Researcher: The target is an ASCH domain-containing protein from the Patescibacteria group, possibly just one domain of it. A 70-residue minibinder sits against a largely helical site with adjoining loops.

Target: MGEIITYKSSPISKYCQMKFGDGDRILISVARSGIKIVKLKWAGLVPSETIFQISTADLFSDNYKFARGRLTERSFALDMLDVFKEIFLKLDSLNEVKEELNLIFVK

Starting binder: MSEFDRSNLSFEEKIELFERKLEEGKKINPKAADRLRRINNFFQGSNMSPESKEILLHFLIKSYRRIFGQ

Computed backbone of the complex, before any changes:
């Protein structure tokens, strides 16, 4: 089961550091380019690998015409961070996190 | 053109259509269909904005179409 180490939320930014039973840590953050998930090392102090990133172009492709004109890339990314946090709390490892992301965002 | 691409579907109608497609997908790949169903149920039950839910539904529909060939 995942464990929340740090969670910070404001109207314009969020990040969440999580640790899994295998000892791996991730940082989920909202950035200018959308939402980003990185692997951490050195007890959460140093980023090492980008696990997932979704860009602003991917967020507002042609397929978002149905969103009602008030949604911004940042607002969606803030919502997505909370959803990822809740999904990942139920997972046991970074590998399971990667598998879940690949299911949601098929390449 | 996929049933999902209809411009006259409401958000609620898209959810219903996707849930019906997930039942159909269980016959083809029950593990993938079950995982997508659990994620969709979690998304729809969250407190995020309706607009965000619609975008997330869009991503799940794209994943379904890729996996199940639709």
């Amino acid at each position: 089961m995942g464990e929340i180490i740090t969670y910070k939320s404001s109207p314009i930014s969020k990040y969440c550091q999580m640790k899994f039973g295998d000892g791996d840590r991730i940082l989920i953050s909202v950035a200018r380019s959308g939402i980003k998930i990185v692997k951490l090392k050195w007890a959460g102090l140093v980023p090492s690998e980008t696990i997932f990133q979704i860009s602003t172009a991917d967020l507002f492709s042609d397929n978002y015409k149905f969103a009602r004109g008030r949604l911004t890339e940042r607002s969606f990314a803030l919502d997505m961070l909370d959803v990822f946090k809740e999904i990942f709390l139920k997972l046991d490892s970074l590998n399971e996190v990667k598998e879940e992301l690949n299911l949601i965002f098929v390449k | 053109m996929s049933e999902f691409d209809r411009s006259n579907l409401s958000f609620e109608e898209k959810i219903e259509l996707f849930e019906r497609k997930l039942e159909e997908g269980k016959k083809i790949n029950p593990k993938a269909a079950d995982r997508l169903r659990r994620i969709n149920n979690f998304f729809q039950g969250s407190n995020m904005s309706p607009e965000s839910k619609e975008i997330l539904l869009h991503f799940l529909i794209k994943s379904y179409r890729r996996i199940f060939g639709q």

What is that site like?

Modeller: It mixes hydrophobic residues, such as Phe76, Val83 and Leu103, with acidic ones, such as Asp79 and Glu100. The binder faces it with helices 2 and 3 and the loop between them. All structures and outcomes here are computed: a prediction of the interface, rather than a measurement, decides how each variant ranks.

Researcher: What happens with Ser52 to Asn and Leu56 to Met, both in the binder's helix 3?

Modeller: Predicted affinity increases, and this variant becomes the parent. Asn52 keeps serine's contact with target Phe76 and hydrogen bond to Asp79, and adds bonds to Ser75. Met56 touches target Phe76 and Met80, as leucine did, but also reaches Phe105. Either longer side chain could account for the gain.

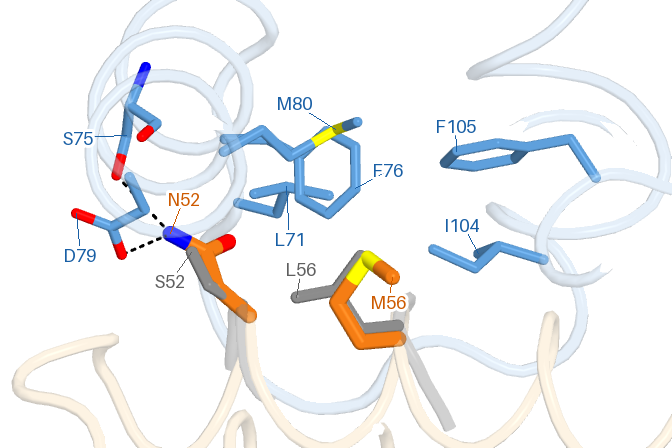
Ser52 to Asn and Leu56 to Met near target Ser75, Phe76, Asp79 and Phe105, with old side chains gray, new ones orange and target residues blue. In every panel, a dashed line is a polar contact in that particular model; only those that persist from model to model count as bonds in the text.

Researcher: And Phe59 to Val with Leu60 to Pro, further along that helix?

Modeller: It ranks lower, with no reliable placement on the target. In the parent, Phe59 lies against target Phe76 and Phe105, and Leu60 against Ile104. Valine may leave a gap, and proline may disrupt the helix.

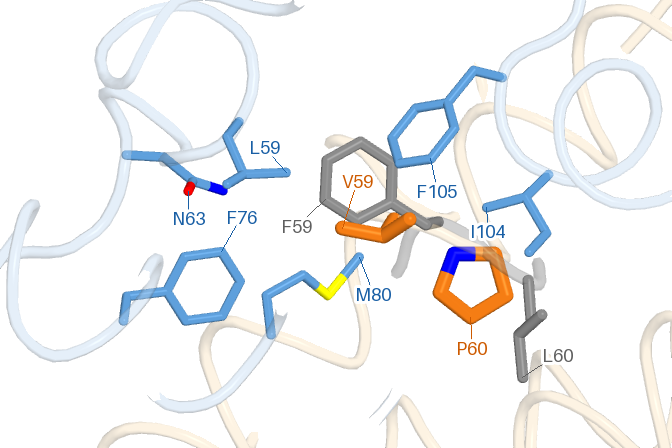
Phe59 to Val and Leu60 to Pro near target Phe76, Ile104 and Phe105.

Researcher: What about Arg35 to Tyr in helix 2, with Glu54 to Trp in helix 3?

Modeller: Predicted affinity decreases sharply, and the binding arrangement becomes uncertain. The parent's Arg35 forms a salt bridge with target Glu100, and its Glu54 with target Arg68. Neutral aromatic rings can replace neither charge pairing, which may explain the drop.

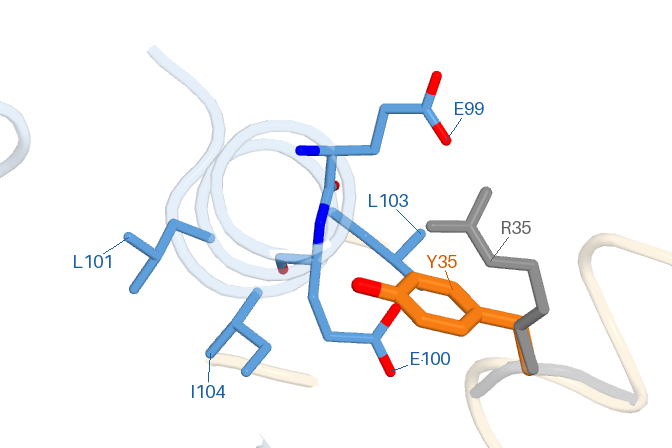
Arg35 to Tyr, overlaid on the parent's pose, near target Glu100 and Leu103.

Researcher: How do His58 to Trp and Ser63 to Glu fare in helix 3?

Modeller: That variant ranks lower and cannot be placed with confidence. His58 was touching target Phe66, while Ser63 hydrogen-bonded to the backbone of target Leu103 and met Val106. Tryptophan may be too bulky, or glutamate poorly suited to hydrophobic neighbours.

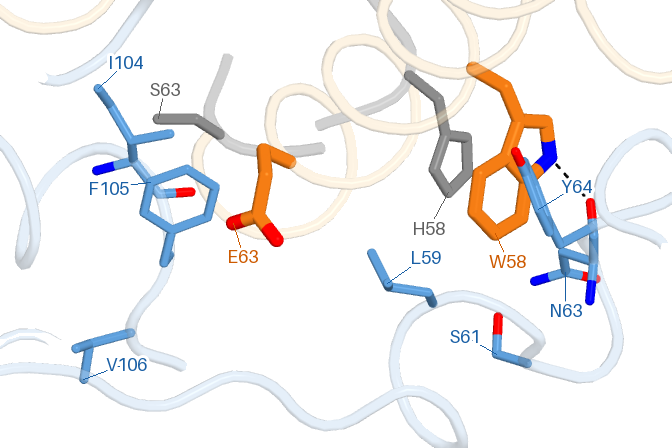
His58 to Trp and Ser63 to Glu near target Tyr64, Phe105 and Val106.

Researcher: Suppose Arg35 goes to His, and Leu60 to Arg?

Modeller: Predicted affinity decreases. His35 still touches target Leu103, but offers Glu100 a hydrogen bond in place of a salt bridge. Arg60 gives up leucine's packing on target Ile104 and finds no lasting partner. Both losses plausibly matter.

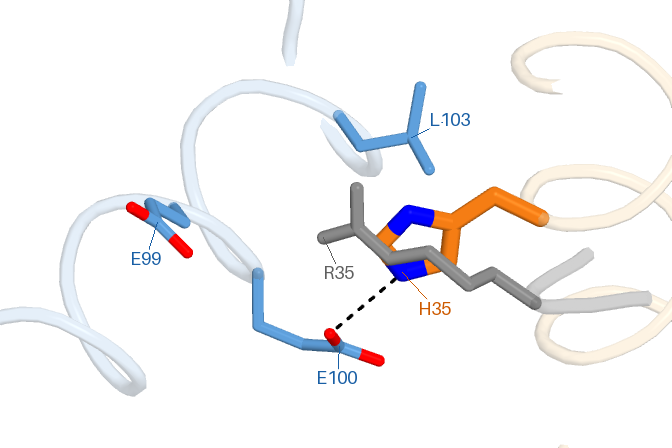
Arg35 to His near target Glu99, Glu100 and Leu103.

Researcher: What of His58 to Ala with Phe59 to Tyr?

Modeller: The pair ranks below the parent. Ala58 loses target Phe66 and only grazes Asn63. Tyr59 keeps target Phe105 and hydrogen-bonds to the backbone of target Leu59, but loses Phe76. The new bond apparently does not repay the lost aromatic packing.

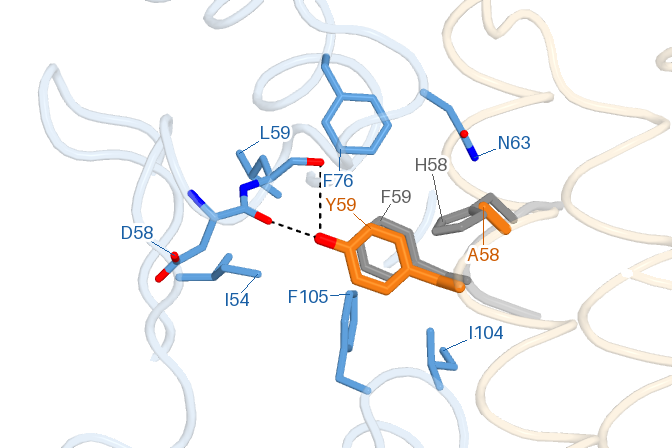
His58 to Ala and Phe59 to Tyr near target Leu59, Asn63, Phe76 and Phe105.

Researcher: And Glu51 to Tyr with Arg66 to Lys, at opposite ends of helix 3?

Modeller: The ranking is essentially unchanged, so the parent stays. Glu51 only brushed target Arg68 and Arg70, whereas tyrosine lies against Phe66, Ala67 and Thr72 and bonds to the Ala67 backbone. Lys66 preserves arginine's contacts with target Val106 and Lys107. The added contacts bring no evident net benefit.

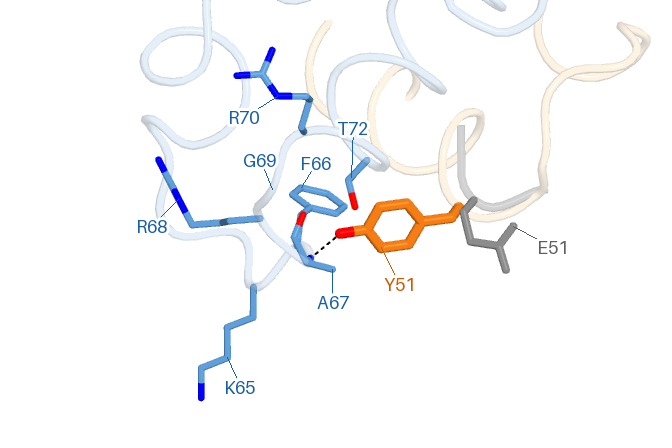
Glu51 to Tyr near target Phe66, Ala67 and Thr72.

Researcher: What does Phe42 to Val in helix 2 do, together with Glu51 to Ala?

Modeller: Predicted affinity increases greatly, making this the parent. Val42 meets the same target residues as phenylalanine, Val83, Glu86 and Ile87, and Ala51 only grazes Thr72. Binder Arg66 even loses its bond to target Lys107. The contacts do not explain the gain, though a smaller side chain might let helix 2 seat better.

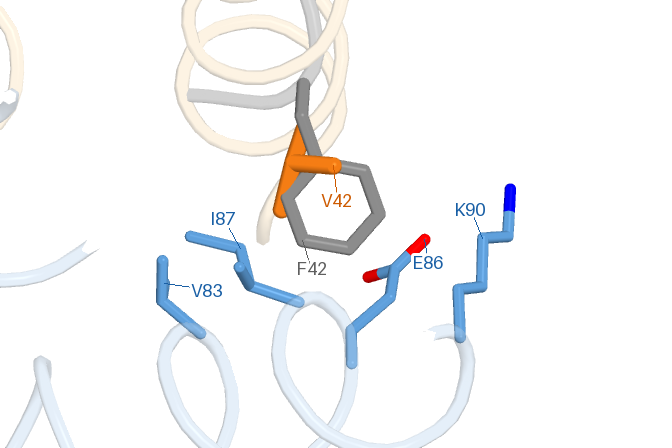
Phe42 to Val near target Val83, Glu86 and Ile87.

Researcher: How about Lys62 to Tyr alone, in helix 3?

Modeller: It ranks higher and is carried forward. Lysine scarcely reached target Val106, while tyrosine rests against both Val106 and Phe66, so its ring probably covers this hydrophobic patch better. Elsewhere, binder Ile55 gains target Leu71, Arg66 regains its bond to target Lys107, and Phe43 loses target Ile87.

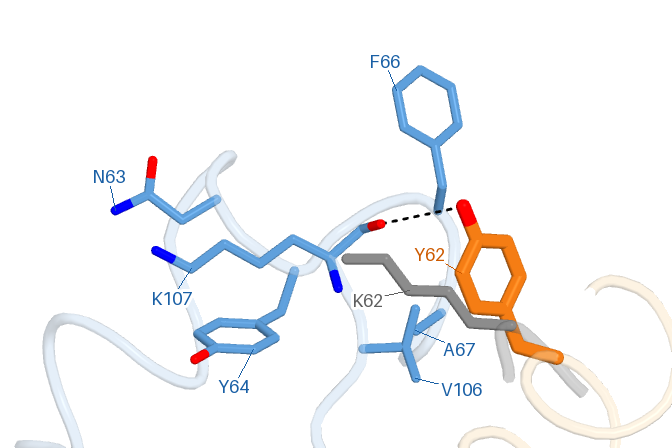
Lys62 to Tyr near target Phe66, Val106 and Lys107.

Researcher: What if Val42 goes back to Phe?

Modeller: Predicted affinity decreases steeply, and no dependable pose emerges. This isolates position 42: in this parent, valine is strongly preferred against target Val83, Glu86 and Ile87, probably because the ring crowds that helix. It suggests valine contributed to the earlier gain.

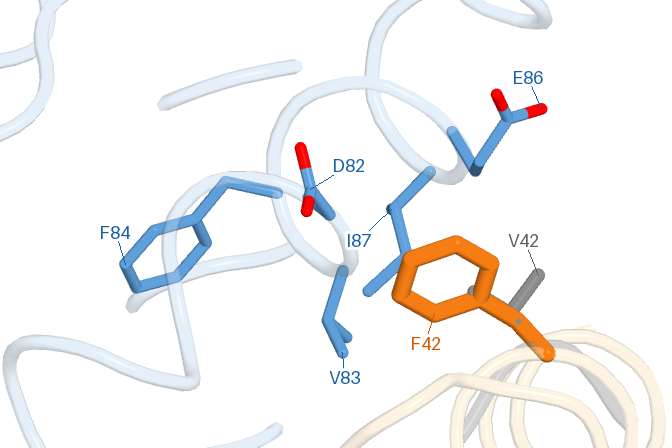
Val42 to Phe, overlaid on the parent's pose, near target Val83, Glu86 and Ile87.

Researcher: And Met48 to Asn in the loop, with His58 to Ile?

Modeller: The variant ranks far lower, with its position on the target unresolved. Met48 was nestled among target Phe76, Asp79, Met80 and Val83, a mostly hydrophobic hollow that short, polar asparagine would probably fill poorly. His58, which touches target Arg68 in this parent, changes too, so the cause is not isolated.

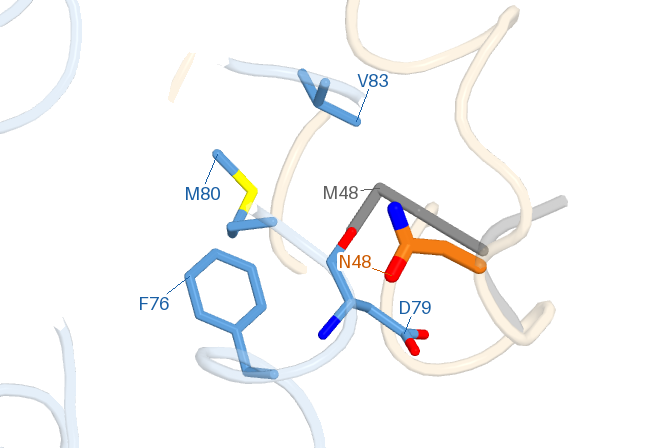
Met48 to Asn, overlaid on the parent's pose, near target Phe76, Asp79, Met80 and Val83.

Researcher: What about His58 to Asn with Ser63 to Ala?

Modeller: Predicted affinity increases, and both mutations enter the parent. Asn58 trades histidine's contact with target Arg68 for packing and a hydrogen bond at the Ala67 backbone. Ala63 rests on target Leu103 instead of bonding to it. Binder Phe59 gains target Phe76, while Tyr62 and Arg66 lose contacts at the target's C-terminus. Helix 3 may be settling differently, and neither mutation can take sole credit.

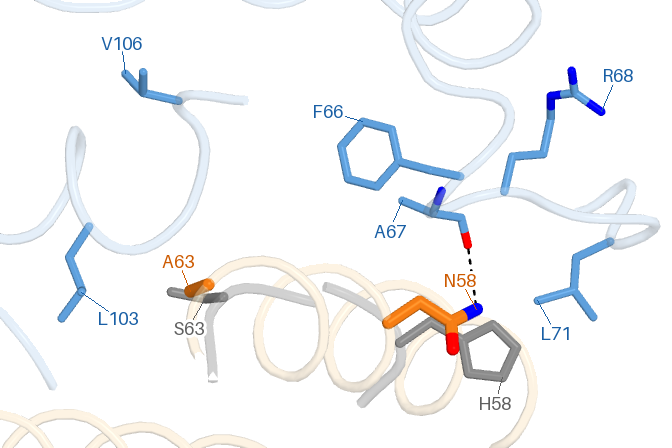
His58 to Asn and Ser63 to Ala near target Ala67, Arg68 and Leu103.

Researcher: How does Asn52 to Ile fare?

Modeller: It ranks much lower, and the predicted pose is unreliable. Asn52 touches target Glu73 and Phe76 and hydrogen-bonds to Ser75 and Asp79. Isoleucine's side chain cannot make those bonds, which suggests this spot needs a polar group.

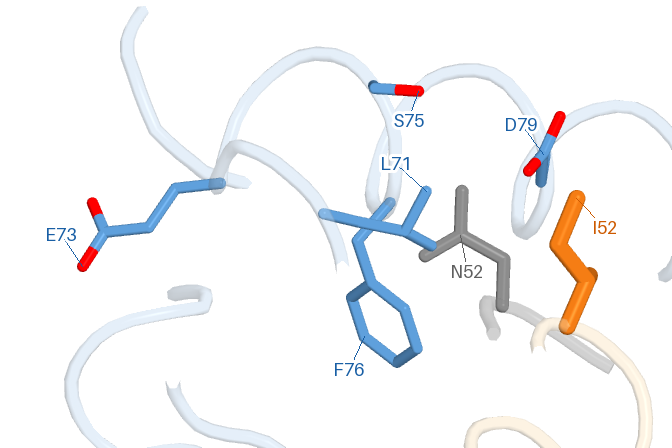
Asn52 to Ile near target Glu73, Ser75, Phe76 and Asp79.

Researcher: And Ser49 to Pro, in the loop?

Modeller: There is a large decrease in predicted affinity. The binder adopts a different pose, with Pro49 against target Phe60. Ser49 used its backbone to hydrogen-bond to target Asp79, and proline lacks the amide hydrogen, so it probably removes an anchor for the loop.

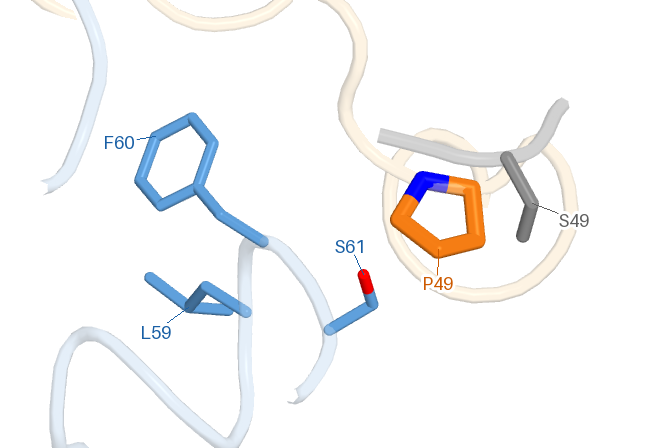
Ser49 to Pro, with the parent overlaid on the variant's pose, near target Leu59, Phe60 and Ser61.

Researcher: What happens with Val42 to Arg and Glu54 to Gly?

Modeller: This ranks far below the parent, without a convincing docked arrangement. Arginine could in principle pair with target Glu86, but may crowd Val83 and Ile87, as phenylalanine seems to. Glycine removes the side chain touching target Leu71 and may loosen helix 3.

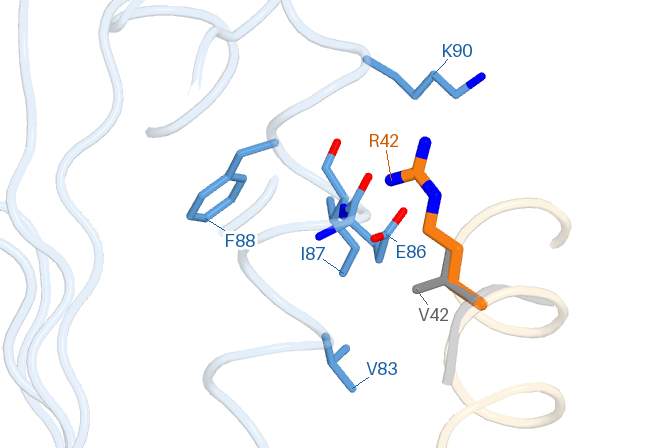
Val42 to Arg, overlaid on the parent's pose, near target Val83, Glu86 and Ile87.

Researcher: And Met56 to Phe?

Modeller: Predicted affinity stays about level, and methionine is kept. Both side chains contact target Phe76, Met80 and Ile104, with small contact changes elsewhere. This pocket seems to accept either large hydrophobic residue.

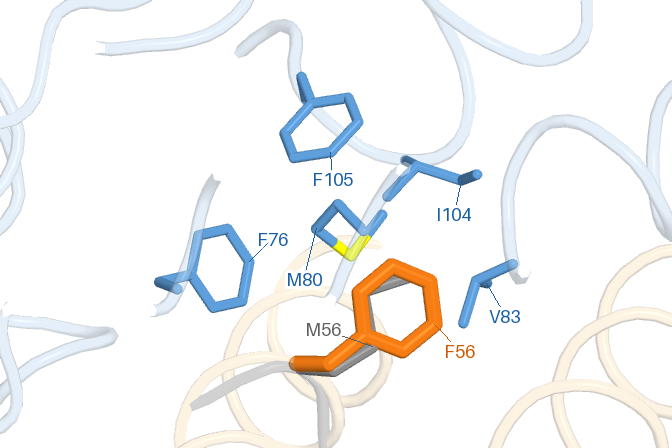
Met56 to Phe near target Phe76, Met80 and Ile104.

Researcher: Which design is best overall?

Modeller: The one carrying Val42, Ala51, Asn52, Met56, Asn58, Tyr62 and Ala63. It ranks far above the start, with a confidently predicted interface.

Final binder: MSEFDRSNLSFEEKIELFERKLEEGKKINPKAADRLRRINNVFQGSNMSPANKEIMLNFLIYAYRRIFGQ

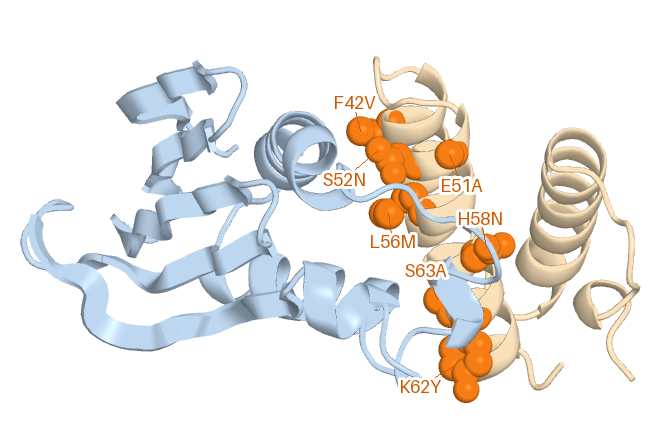
The final complex, with the target pale blue, the binder pale orange and side chains that differ from the start as orange spheres.

Researcher: So what does this target want from a binder?

Modeller: The predictions favor a hydrophobic centre: binder Met48, Met or Phe at 56, Phe59 and Leu60, covering target Phe76, Met80, Ile104 and Phe105. They also favor compact Val42 against target Val83 and Ile87, and aromatic Tyr62 by target Phe66.

Around that centre, they favor Asn52 bonding to target Ser75 and Asp79, a free backbone amide at 49, and Arg35 paired with target Glu100. Asn58 by target Ala67 and Ala63 by target Leu103 are supported only as a pair.

The clearest things to avoid are phenylalanine at 42, isoleucine at 52 and proline at 49. Polar or helix-breaking replacements in the centre and loss of Arg35 also look unfavorable, though those appear only alongside other mutations.